# Mutating a nanobody against S-adenosylmethionine decarboxylase

The target is S-adenosylmethionine decarboxylase proenzyme from Gammaproteobacteria.

Target sequence: MKPLGQHYLMECDGVDKTLLANPEQLKNVLYQSAQAANAQVLLGHCHHFGEGQGVTGVLLLQESHISIHTWPEYAYAAIDVFMCGEAQPQRAIEVLLMSLQPTHHRCQLIARSPLMMAQGRVAPYVL

Starting nanobody, numbered sequentially along the chain: DVQLVESGGGLVQPGGSLRLSCAASESISDEDFMAWYRQGPGEQRELVAVILGDGSANYADSVKGRFTISRDNAKNMVYLLMSNLRPEDTAVYYCNRSSPDPWGQGTQVTVSS

Predicted starting complex, target first:
């Protein structure tokens, strides 16, 4: 049985620090990712914490959300892609990887379902 | 940890072709994104190609149209077919799974006349 939602948690290491501190470029990357996933953007915002500082950004989607939080000081971004319905979150992950160009990535898929539909396993979070 | 072992590199002339292989020590599922990275002399590691469980692939602009990534989950294998190779493709090539697995030793590709 297909879960109600698919939640990708992705770590991108070794990302260009200038990109990670650029809210407009990051917002554009998130929009392109949502488009590739055939998801509909309802609204989006990226907040910049200051010159050379990180960005936290989110797109609210008809199909749930995409979010990013960056730490330019570590060349690192943490990303959530959570989508339901007919959206294809794996296409968003693909675009995010090609746009961010990390030197290393890690990604985990978590199935999201109510207990009555789960019939089993939710992948554990690695903390 | 899953061990990833790259092979198939070598010395090739410009315009030549090579097929890289990546063997995983454990099962590769449809949920794993598989990728190839490369690191040229004195350069940072660069993402080259990614392939999803359904076979969909994407490529860095520098290799688009020349490289093809593929996967065979039944054999726990990922491949990178490289054609029309250029000197700038010279690098150590690494495969990667979308998990915190350690890097393998990579396979050296050298494009030189």
């Amino acid at each position: 049985m297909k879960p109600l939602g698919q939640h990708y948690l992705m770590e991108c290491d070794g990302v260009d620090k200038t990109l990670l501190a650029n809210p407009e470029q990051l917002k554009n990357v998130l929009y392109q990712s949502a488009q590739a996933a055939n998801a509909q953007v309802l609204l989006g915002h990226c907040h910049h914490f200051g010159e050379g500082q990180g960005v936290t950004g989110v797109l609210l989607l008809q199909e749930s959300h995409i979010s990013i939080h960056t730490w330019p000081e570590y060349a690192y971004a943490a990303i959530d892609v959570f989508m339901c319905g007919e959206a294809q979150p794996q296409r968003a992950i693909e675009v995010l990887l090609m746009s961010l160009q990390p030197t290393h990535h890690r990604c985990q898929l978590i199935a999201r379902s109510p207990l009555m539909m789960a019939q089993g396993r939710v992948a554990p979070y690695v903390l | 940890d899953v061990q990833l072992v790259e092979s198939g590199g070598g010395l090739v002339q410009p315009g030549g072709s090579l097929r890289l292989s990546c063997a995983a020590s454990e099962s590769i599922s449809d949920e794993d994104f598989m990728a190839w990275y490369r690191q040229g002399p004195g350069e940072q590691r660069e993402l080259v190609a990614v392939i999803l469980g359904d076979g969909s692939a994407n490529y860095a602009d520098s290799v688009k149209g020349r490289f093809t990534i593929s996967r065979d989950n039944a054999k726990n294998m990922v491949y990178l077919l490289m054609s029309n190779l250029r000197p700038e493709d010279t690098a150590v090539y690494y495969c990667n799974r979308s998990s915190p697995d350690p890097w393998g030793q990579g396979t050296q590709v050298t494009v030189s006349s």

Every structure and binding outcome here is a computed prediction, not a measurement.

## Candidate 1: p.Ser98Tyr

Q: After p.Ser98Tyr, does the nanobody bind more or less avidly?

A: Less avidly, the prediction suggests. A small hydroxyl side chain in the binder's CDR3 loop becomes a bulky aromatic one. Neither version has a reliable placement on the target, so contacts cannot explain the decline. The starting design remains the baseline, the best design so far.

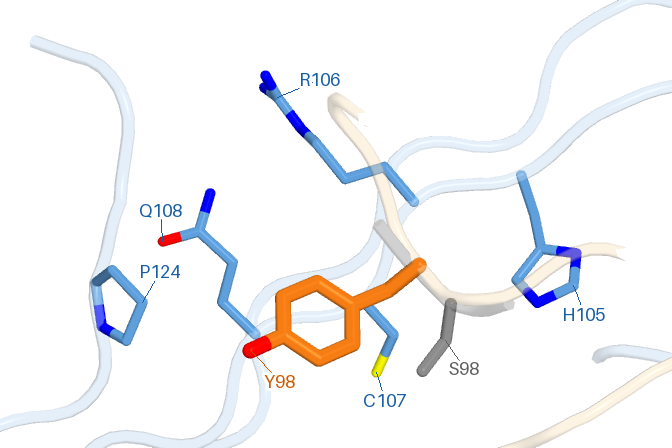
Close-up of p.Ser98Tyr, with the old side chain gray, the new one orange and target residues, including His105, Arg106 and Cys107, blue. In every panel, a dashed line is a polar contact in that particular model; the description keeps to bonds found in a majority of the models.

## Candidate 2: p.Ser98Ala

Q: How would p.Ser98Ala change the interaction with the target?

A: It is predicted to weaken it. Alanine keeps this CDR3 position small but removes its hydroxyl. That group may be useful, though with no settled pose we cannot name a partner for it. Serine stays.

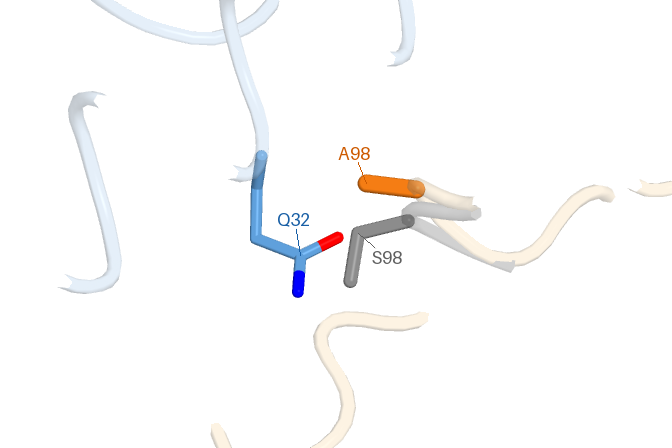
The p.Ser98Ala site with target Gln32, the old binder superimposed on the new pose.

## Candidate 3: p.Glu31Ser

Q: Would p.Glu31Ser make a stronger or a weaker binder?

A: Neither; predicted binding seems equivalent. Shortening this CDR1 side chain and removing its negative charge leaves the binder's placement uncertain. The baseline keeps its glutamate.

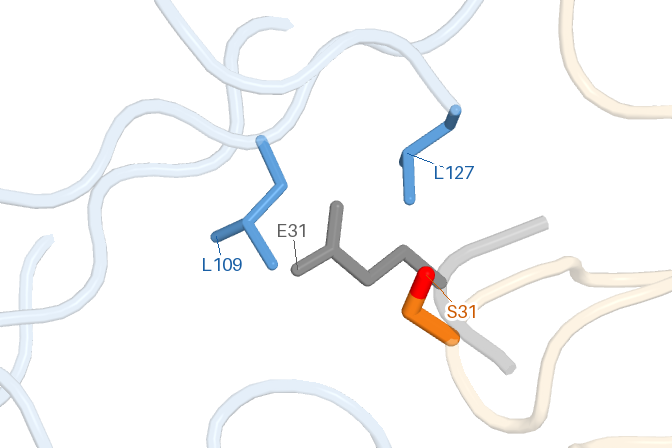
The p.Glu31Ser mutation, shown with target Leu109 and Leu127.

## Candidate 4: p.Phe33Trp

Q: If you tried p.Phe33Trp, what would you anticipate for binding?

A: A predicted decline. Tryptophan keeps this CDR1 position aromatic while adding bulk and a polar NH. Neither design docks convincingly, so a poor fit is only a guess. Phenylalanine is retained.

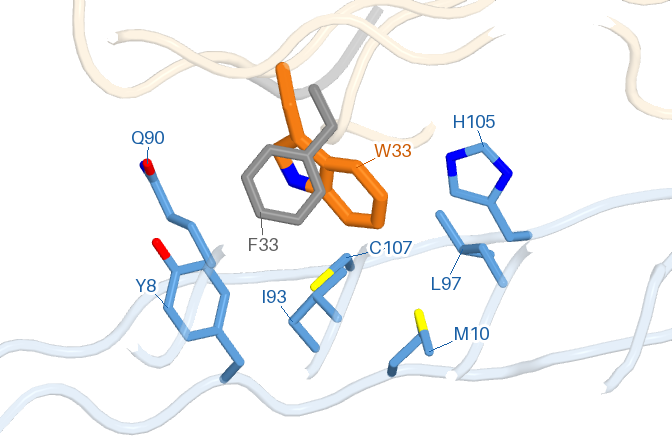
A view of p.Phe33Trp with target residues including Tyr8, Gln90, Ile93 and Cys107.

## Candidate 5: p.Ser98Gly

Q: In which direction, if any, does p.Ser98Gly move binding?

A: Downward: modelled binding deteriorates. Glycine removes the side chain and may loosen CDR3, but there is no dependable complex in which to check that idea. The mutation is dropped.

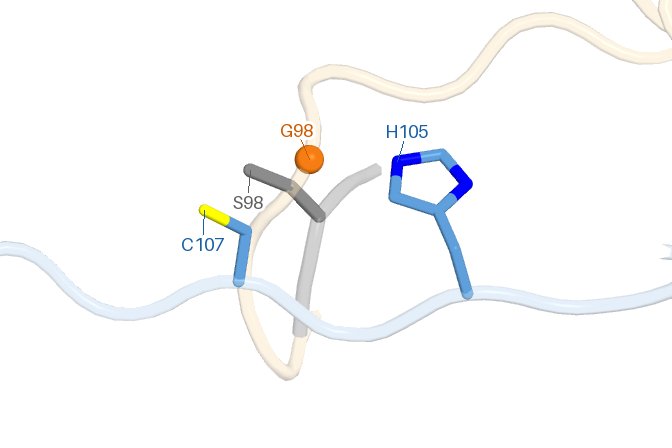
The p.Ser98Gly site with target His105 and Cys107.

## Candidate 6: p.Asp54Asn

Q: With p.Asp54Asn, does the binder hold the target more or less avidly?

A: Apparently neither; computed binding looks unchanged. A neutral amide replaces a similarly shaped acid in CDR2, and the pose remains unresolved. Aspartate stays in the baseline.

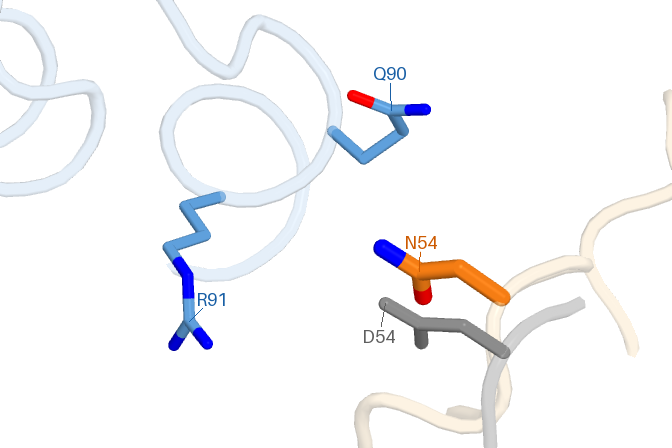
Close-up of p.Asp54Asn with target Gln90 and Arg91.

## Candidate 7: p.Asn58Tyr

Q: What would p.Asn58Tyr do to the interaction?

A: It would weaken it, according to the prediction. Tyrosine offers CDR2 a broad ring for packing, yet the binder still finds no clear position, leaving the loss unexplained. The baseline is unchanged.

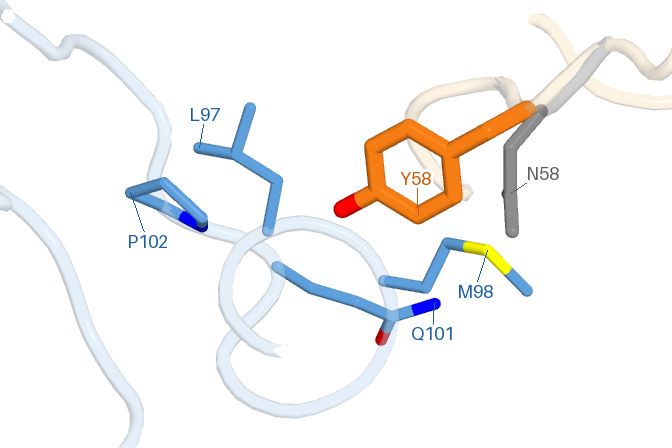
The p.Asn58Tyr site with target Leu97, Met98, Gln101 and Pro102, the old binder overlaid on the new pose.

## Candidate 8: p.Ser56Asn

Q: Is p.Ser56Asn a stronger or a weaker candidate for binding?

A: Neither; the two are predicted to be about equal. One polar CDR2 side chain gives way to a somewhat larger one, with no trustworthy contacts before or after. It is not carried forward.

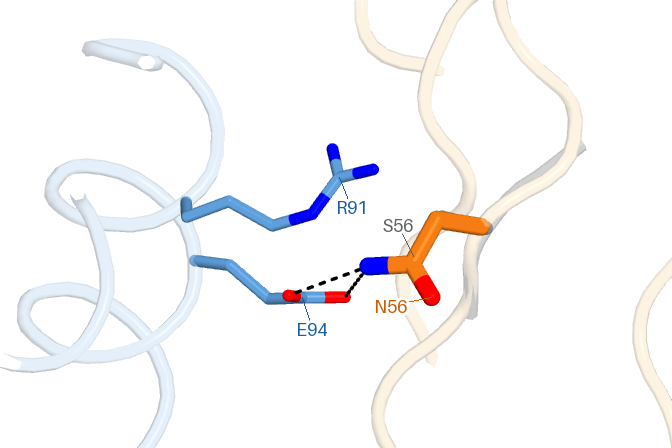
The p.Ser56Asn mutation with target Arg91 and Glu94.

## Candidate 9: p.Glu31Tyr and p.Asp54Thr

Q: What would you expect from p.Glu31Tyr and p.Asp54Thr together?

A: A decline in predicted binding. The binder loses two negative charges, gaining a ring in CDR1 and a branched side chain in CDR2. Its placement is still uncertain, and neither mutation can be blamed separately. Both are set aside.

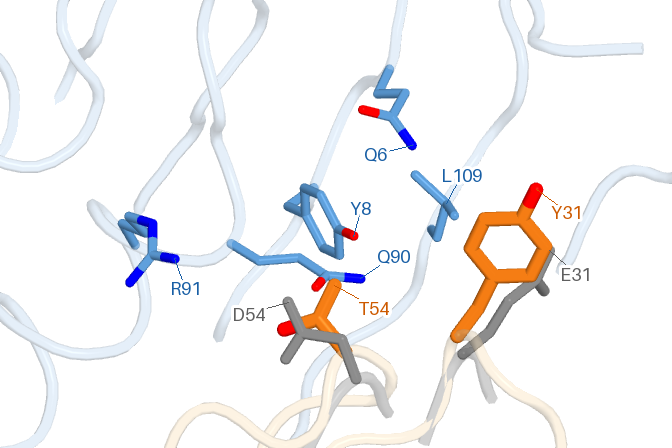
The p.Glu31Tyr and p.Asp54Thr sites with target Gln6, Tyr8, Gln90, Arg91 and Leu109.

## Candidate 10: p.Tyr59Phe

Q: Which way, if either, does binding shift with p.Tyr59Phe?

A: No shift is predicted. This CDR2 residue keeps its ring and loses its hydroxyl, and neither version settles reliably on the target. The starting design is still the baseline.

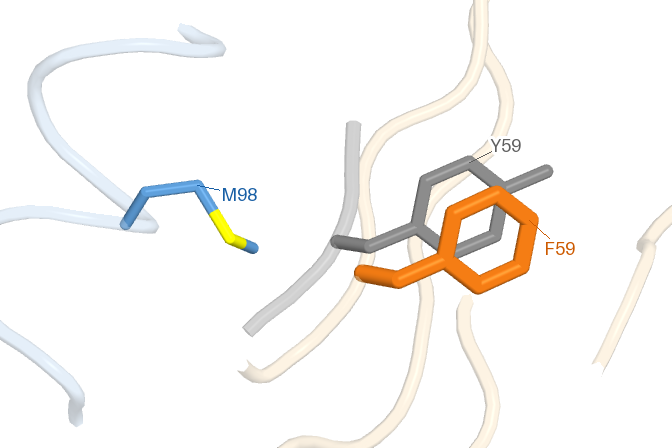
A view of p.Tyr59Phe with target Met98.

## Candidate 11: p.Asn58Lys

Q: After p.Asn58Lys, does the nanobody bind more or less avidly?

A: More avidly, the prediction suggests. Where the asparagine version has no clear placement, this one docks with confidence, its CDR2 Lys58 resting against Glu94 and Met98 on a target helix.

Lysine's flexible hydrocarbon stem suits a methionine neighbor, and its positive tip may complement the glutamate, although no salt bridge is seen. Since tyrosine fares worse here, extra size alone seems insufficient. This candidate becomes the baseline.

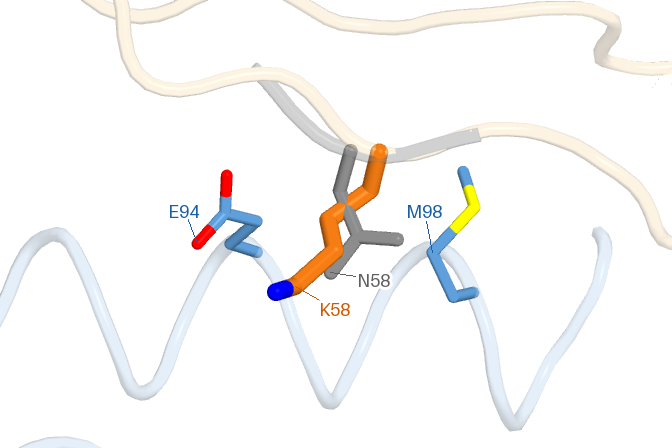
Close-up of p.Asn58Lys with target Glu94 and Met98.

## Candidate 12: p.Phe33Asn and p.Asn96His

Q: How would p.Phe33Asn with p.Asn96His change the interaction?

A: The pair is predicted to weaken it greatly. In the baseline, binder Phe33 in CDR1 nestles against target Tyr8, Gln90 and Ile93, while binder Asn96 in CDR3 only grazes target His104 and His105. With both mutated, the defined pose is lost.

A small amide is probably a poor substitute for a ring that spans target strand and helix. The larger histidine could also contribute, and the two effects cannot be separated. Neither mutation is kept.

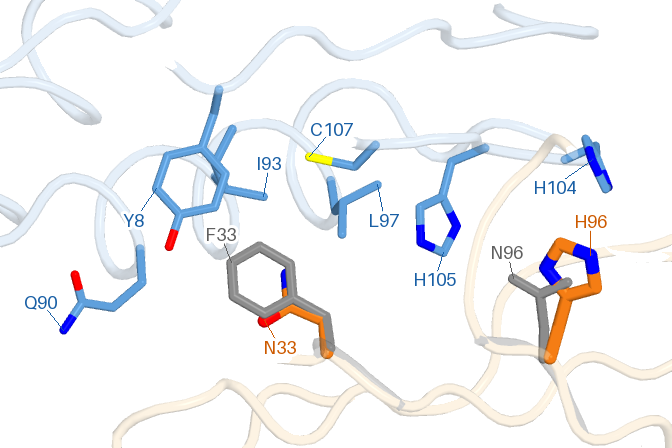
The p.Phe33Asn and p.Asn96His variant overlaid on the earlier pose, with target residues including Tyr8, Gln90, Ile93, His104 and His105.

## Candidate 13: p.Ser98Leu

Q: Would p.Ser98Leu give a stronger or a weaker binder?

A: Weaker, as modelled. Binder Ser98 sits against Cys107 on a target strand, and with leucine the placement becomes unreliable.

Tyrosine, alanine and glycine also lose ground here, albeit in the starting design. A reading that fits all four is that this CDR3 position prefers a side chain both small and polar. Serine stays.

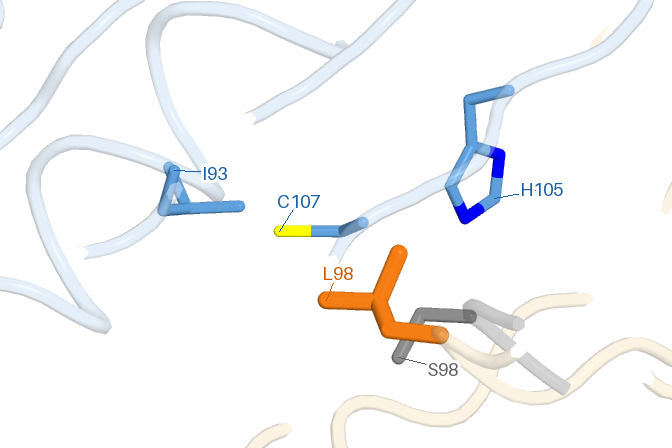
The p.Ser98Leu site with target Ile93, His105 and Cys107.

## Candidate 14: p.Val50Glu

Q: If you tried p.Val50Glu, what outcome would you anticipate?

A: A steep decline in predicted binding. Binder Val50 in CDR2 lightly brushes Leu97 and Met98 of the target helix, whereas the glutamate variant has no dependable pose.

Burying a charge beside those hydrophobic residues is likely costly, and target Glu94 may add repulsion. Even a light contact can mark a position with strict chemical preferences. Valine is retained.

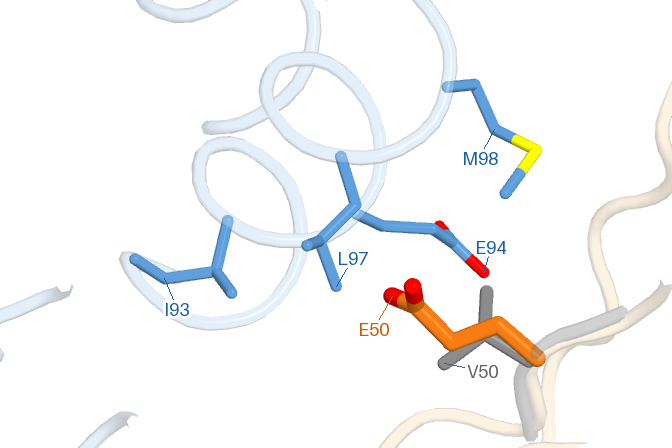
The p.Val50Glu variant superimposed on the earlier pose, with target Ile93, Glu94, Leu97 and Met98.

## Candidate 15: p.Leu52Ser and p.Ser56Gly

Q: In which direction, if any, do p.Leu52Ser and p.Ser56Gly move binding?

A: Sharply upward, in the prediction. Beforehand, binder Leu52 leans on target Gln90 and Glu94, and binder Ser56 hydrogen-bonds to that glutamate. Afterward, Ser52 keeps the Gln90 contact and hydrogen-bonds to target Arg91 and Glu94, both of which Gly56 merely skims. Binder Val50 now also presses against target Glu94, while binder Asp54 comes near the same acid, a potentially repulsive pairing.

Smaller side chains may let CDR2 approach the helix more closely, with a hydroxyl suiting this polar stretch better than leucine does. Neither mutation is tested alone, so they share the credit, and both enter the baseline.

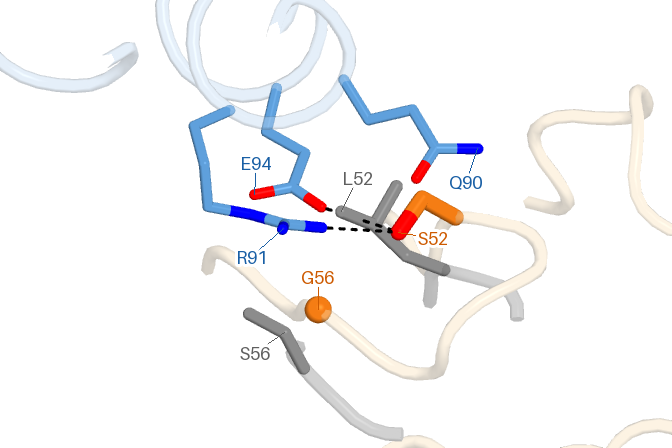
The p.Leu52Ser and p.Ser56Gly sites with target Gln90, Arg91 and Glu94.

## Candidate 16: p.Phe33Tyr

Q: With p.Phe33Tyr, is the target bound more or less avidly?

A: Far less avidly, the prediction says. Binder Phe33 lies against target Tyr8, Gln90, Ile93 and Cys107. Tyrosine keeps those contacts, reaches target Leu97 and adds a backbone hydrogen bond with target His105. Binder Ser98 also gains packing against target Arg106.

These added contacts do not explain the loss. Perhaps burying a hydroxyl in largely hydrophobic surroundings costs more than the new bond repays. The baseline keeps phenylalanine.

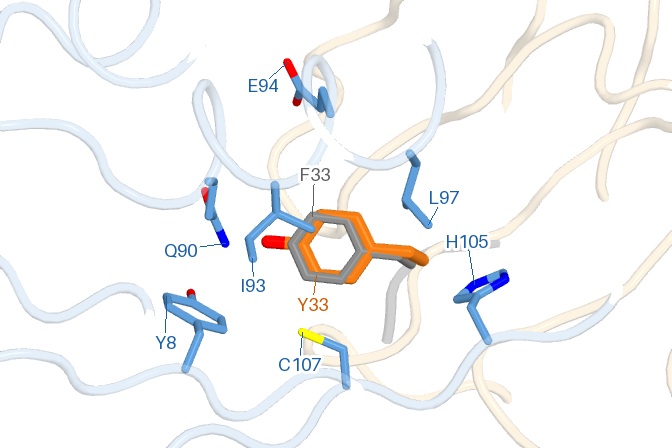
Close-up of p.Phe33Tyr with target residues including Tyr8, Ile93, Leu97, His105 and Cys107.

## Candidate 17: p.Pro100Gly

Q: How would p.Pro100Gly affect the interaction?

A: It is expected to strengthen it. Binder Pro100 in CDR3 has no consistent contact with the target, and glycine only just reaches target Arg106, too little to explain the gain. Removing proline's rigid ring may instead help the loop settle beside the target strand. Gly100 joins the baseline.

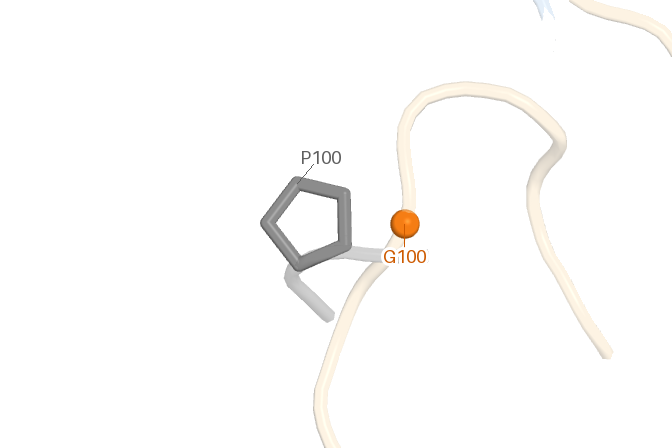
The p.Pro100Gly site, with the old binder overlaid on the new pose and no target residue near enough to draw.

## Candidate 18: p.Ser99Ala

Q: Is p.Ser99Ala a stronger or a weaker candidate for binding?

A: Neither; it seems equivalent in the prediction. Serine and alanine both make glancing contact with target Arg106 and Cys107, so this CDR3 hydroxyl appears dispensable, unlike that of neighboring Ser98. The baseline stays as it is.

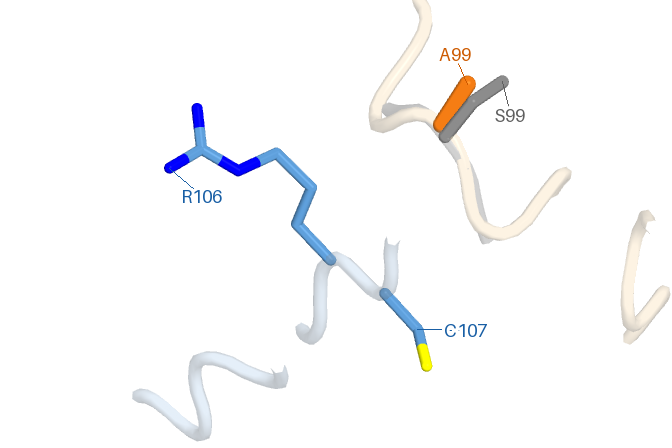
The p.Ser99Ala mutation with target Arg106 and Cys107.

## The final design

The best design overall is candidate 17, which carries p.Leu52Ser, p.Ser56Gly, p.Asn58Lys and p.Pro100Gly. It has a confidently modelled interface and is predicted to bind far better than the starting nanobody.

Final sequence: DVQLVESGGGLVQPGGSLRLSCAASESISDEDFMAWYRQGPGEQRELVAVISGDGGAKYADSVKGRFTISRDNAKNMVYLLMSNLRPEDTAVYYCNRSSGDPWGQGTQVTVSS

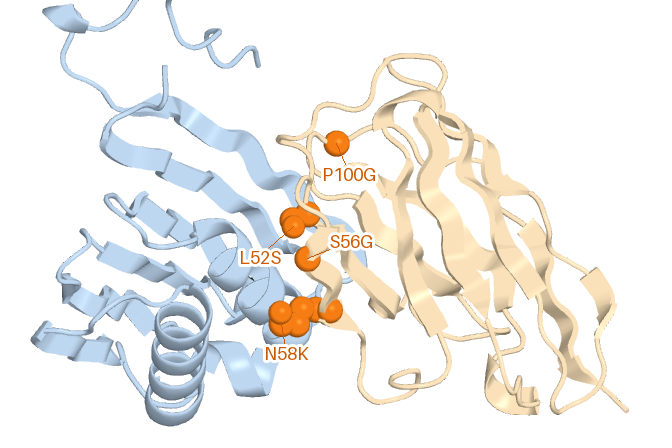
The whole final complex, with the target pale blue, the binder pale orange and side chains that differ from the start as orange spheres.

## What this target wants from a binder

Along the target helix, the predictions favor a compact CDR2 matched to the local chemistry. Binder Ser52, paired with Gly56, hydrogen-bonds to target Arg91 and Glu94. The binder's long, positive Lys58 ends up against target Glu94 and Val95, and its hydrophobic Val50 covers target Glu94, Leu97 and Met98. Binder Asp54 hydrogen-bonds to target Gln90 and forms a salt bridge with target Arg91, perhaps offsetting its closeness to Glu94.

Between helix and strands, they favor phenylalanine at binder position 33, a nonpolar ring meeting target Tyr8, Gln90, Ile93, Glu94 and Cys107. In CDR3 they favor flexible Gly100 and small, polar Ser98, whose backbone hydrogen-bonds to that of target Cys107.

The framework also makes contacts, though no mutation tests them. Binder Tyr37 lies along target Thr103 to His105 and hydrogen-bonds to the latter, while binder Arg45 bonds to the backbone of Thr103. Binder Leu47 meets target Leu97 and Met98, and binder Trp103 meets target His104.

The predictions argue against glutamate at binder position 50, tyrosine at 58, tyrosine or tryptophan at 33, and every replacement tried for Ser98, whether larger or smaller.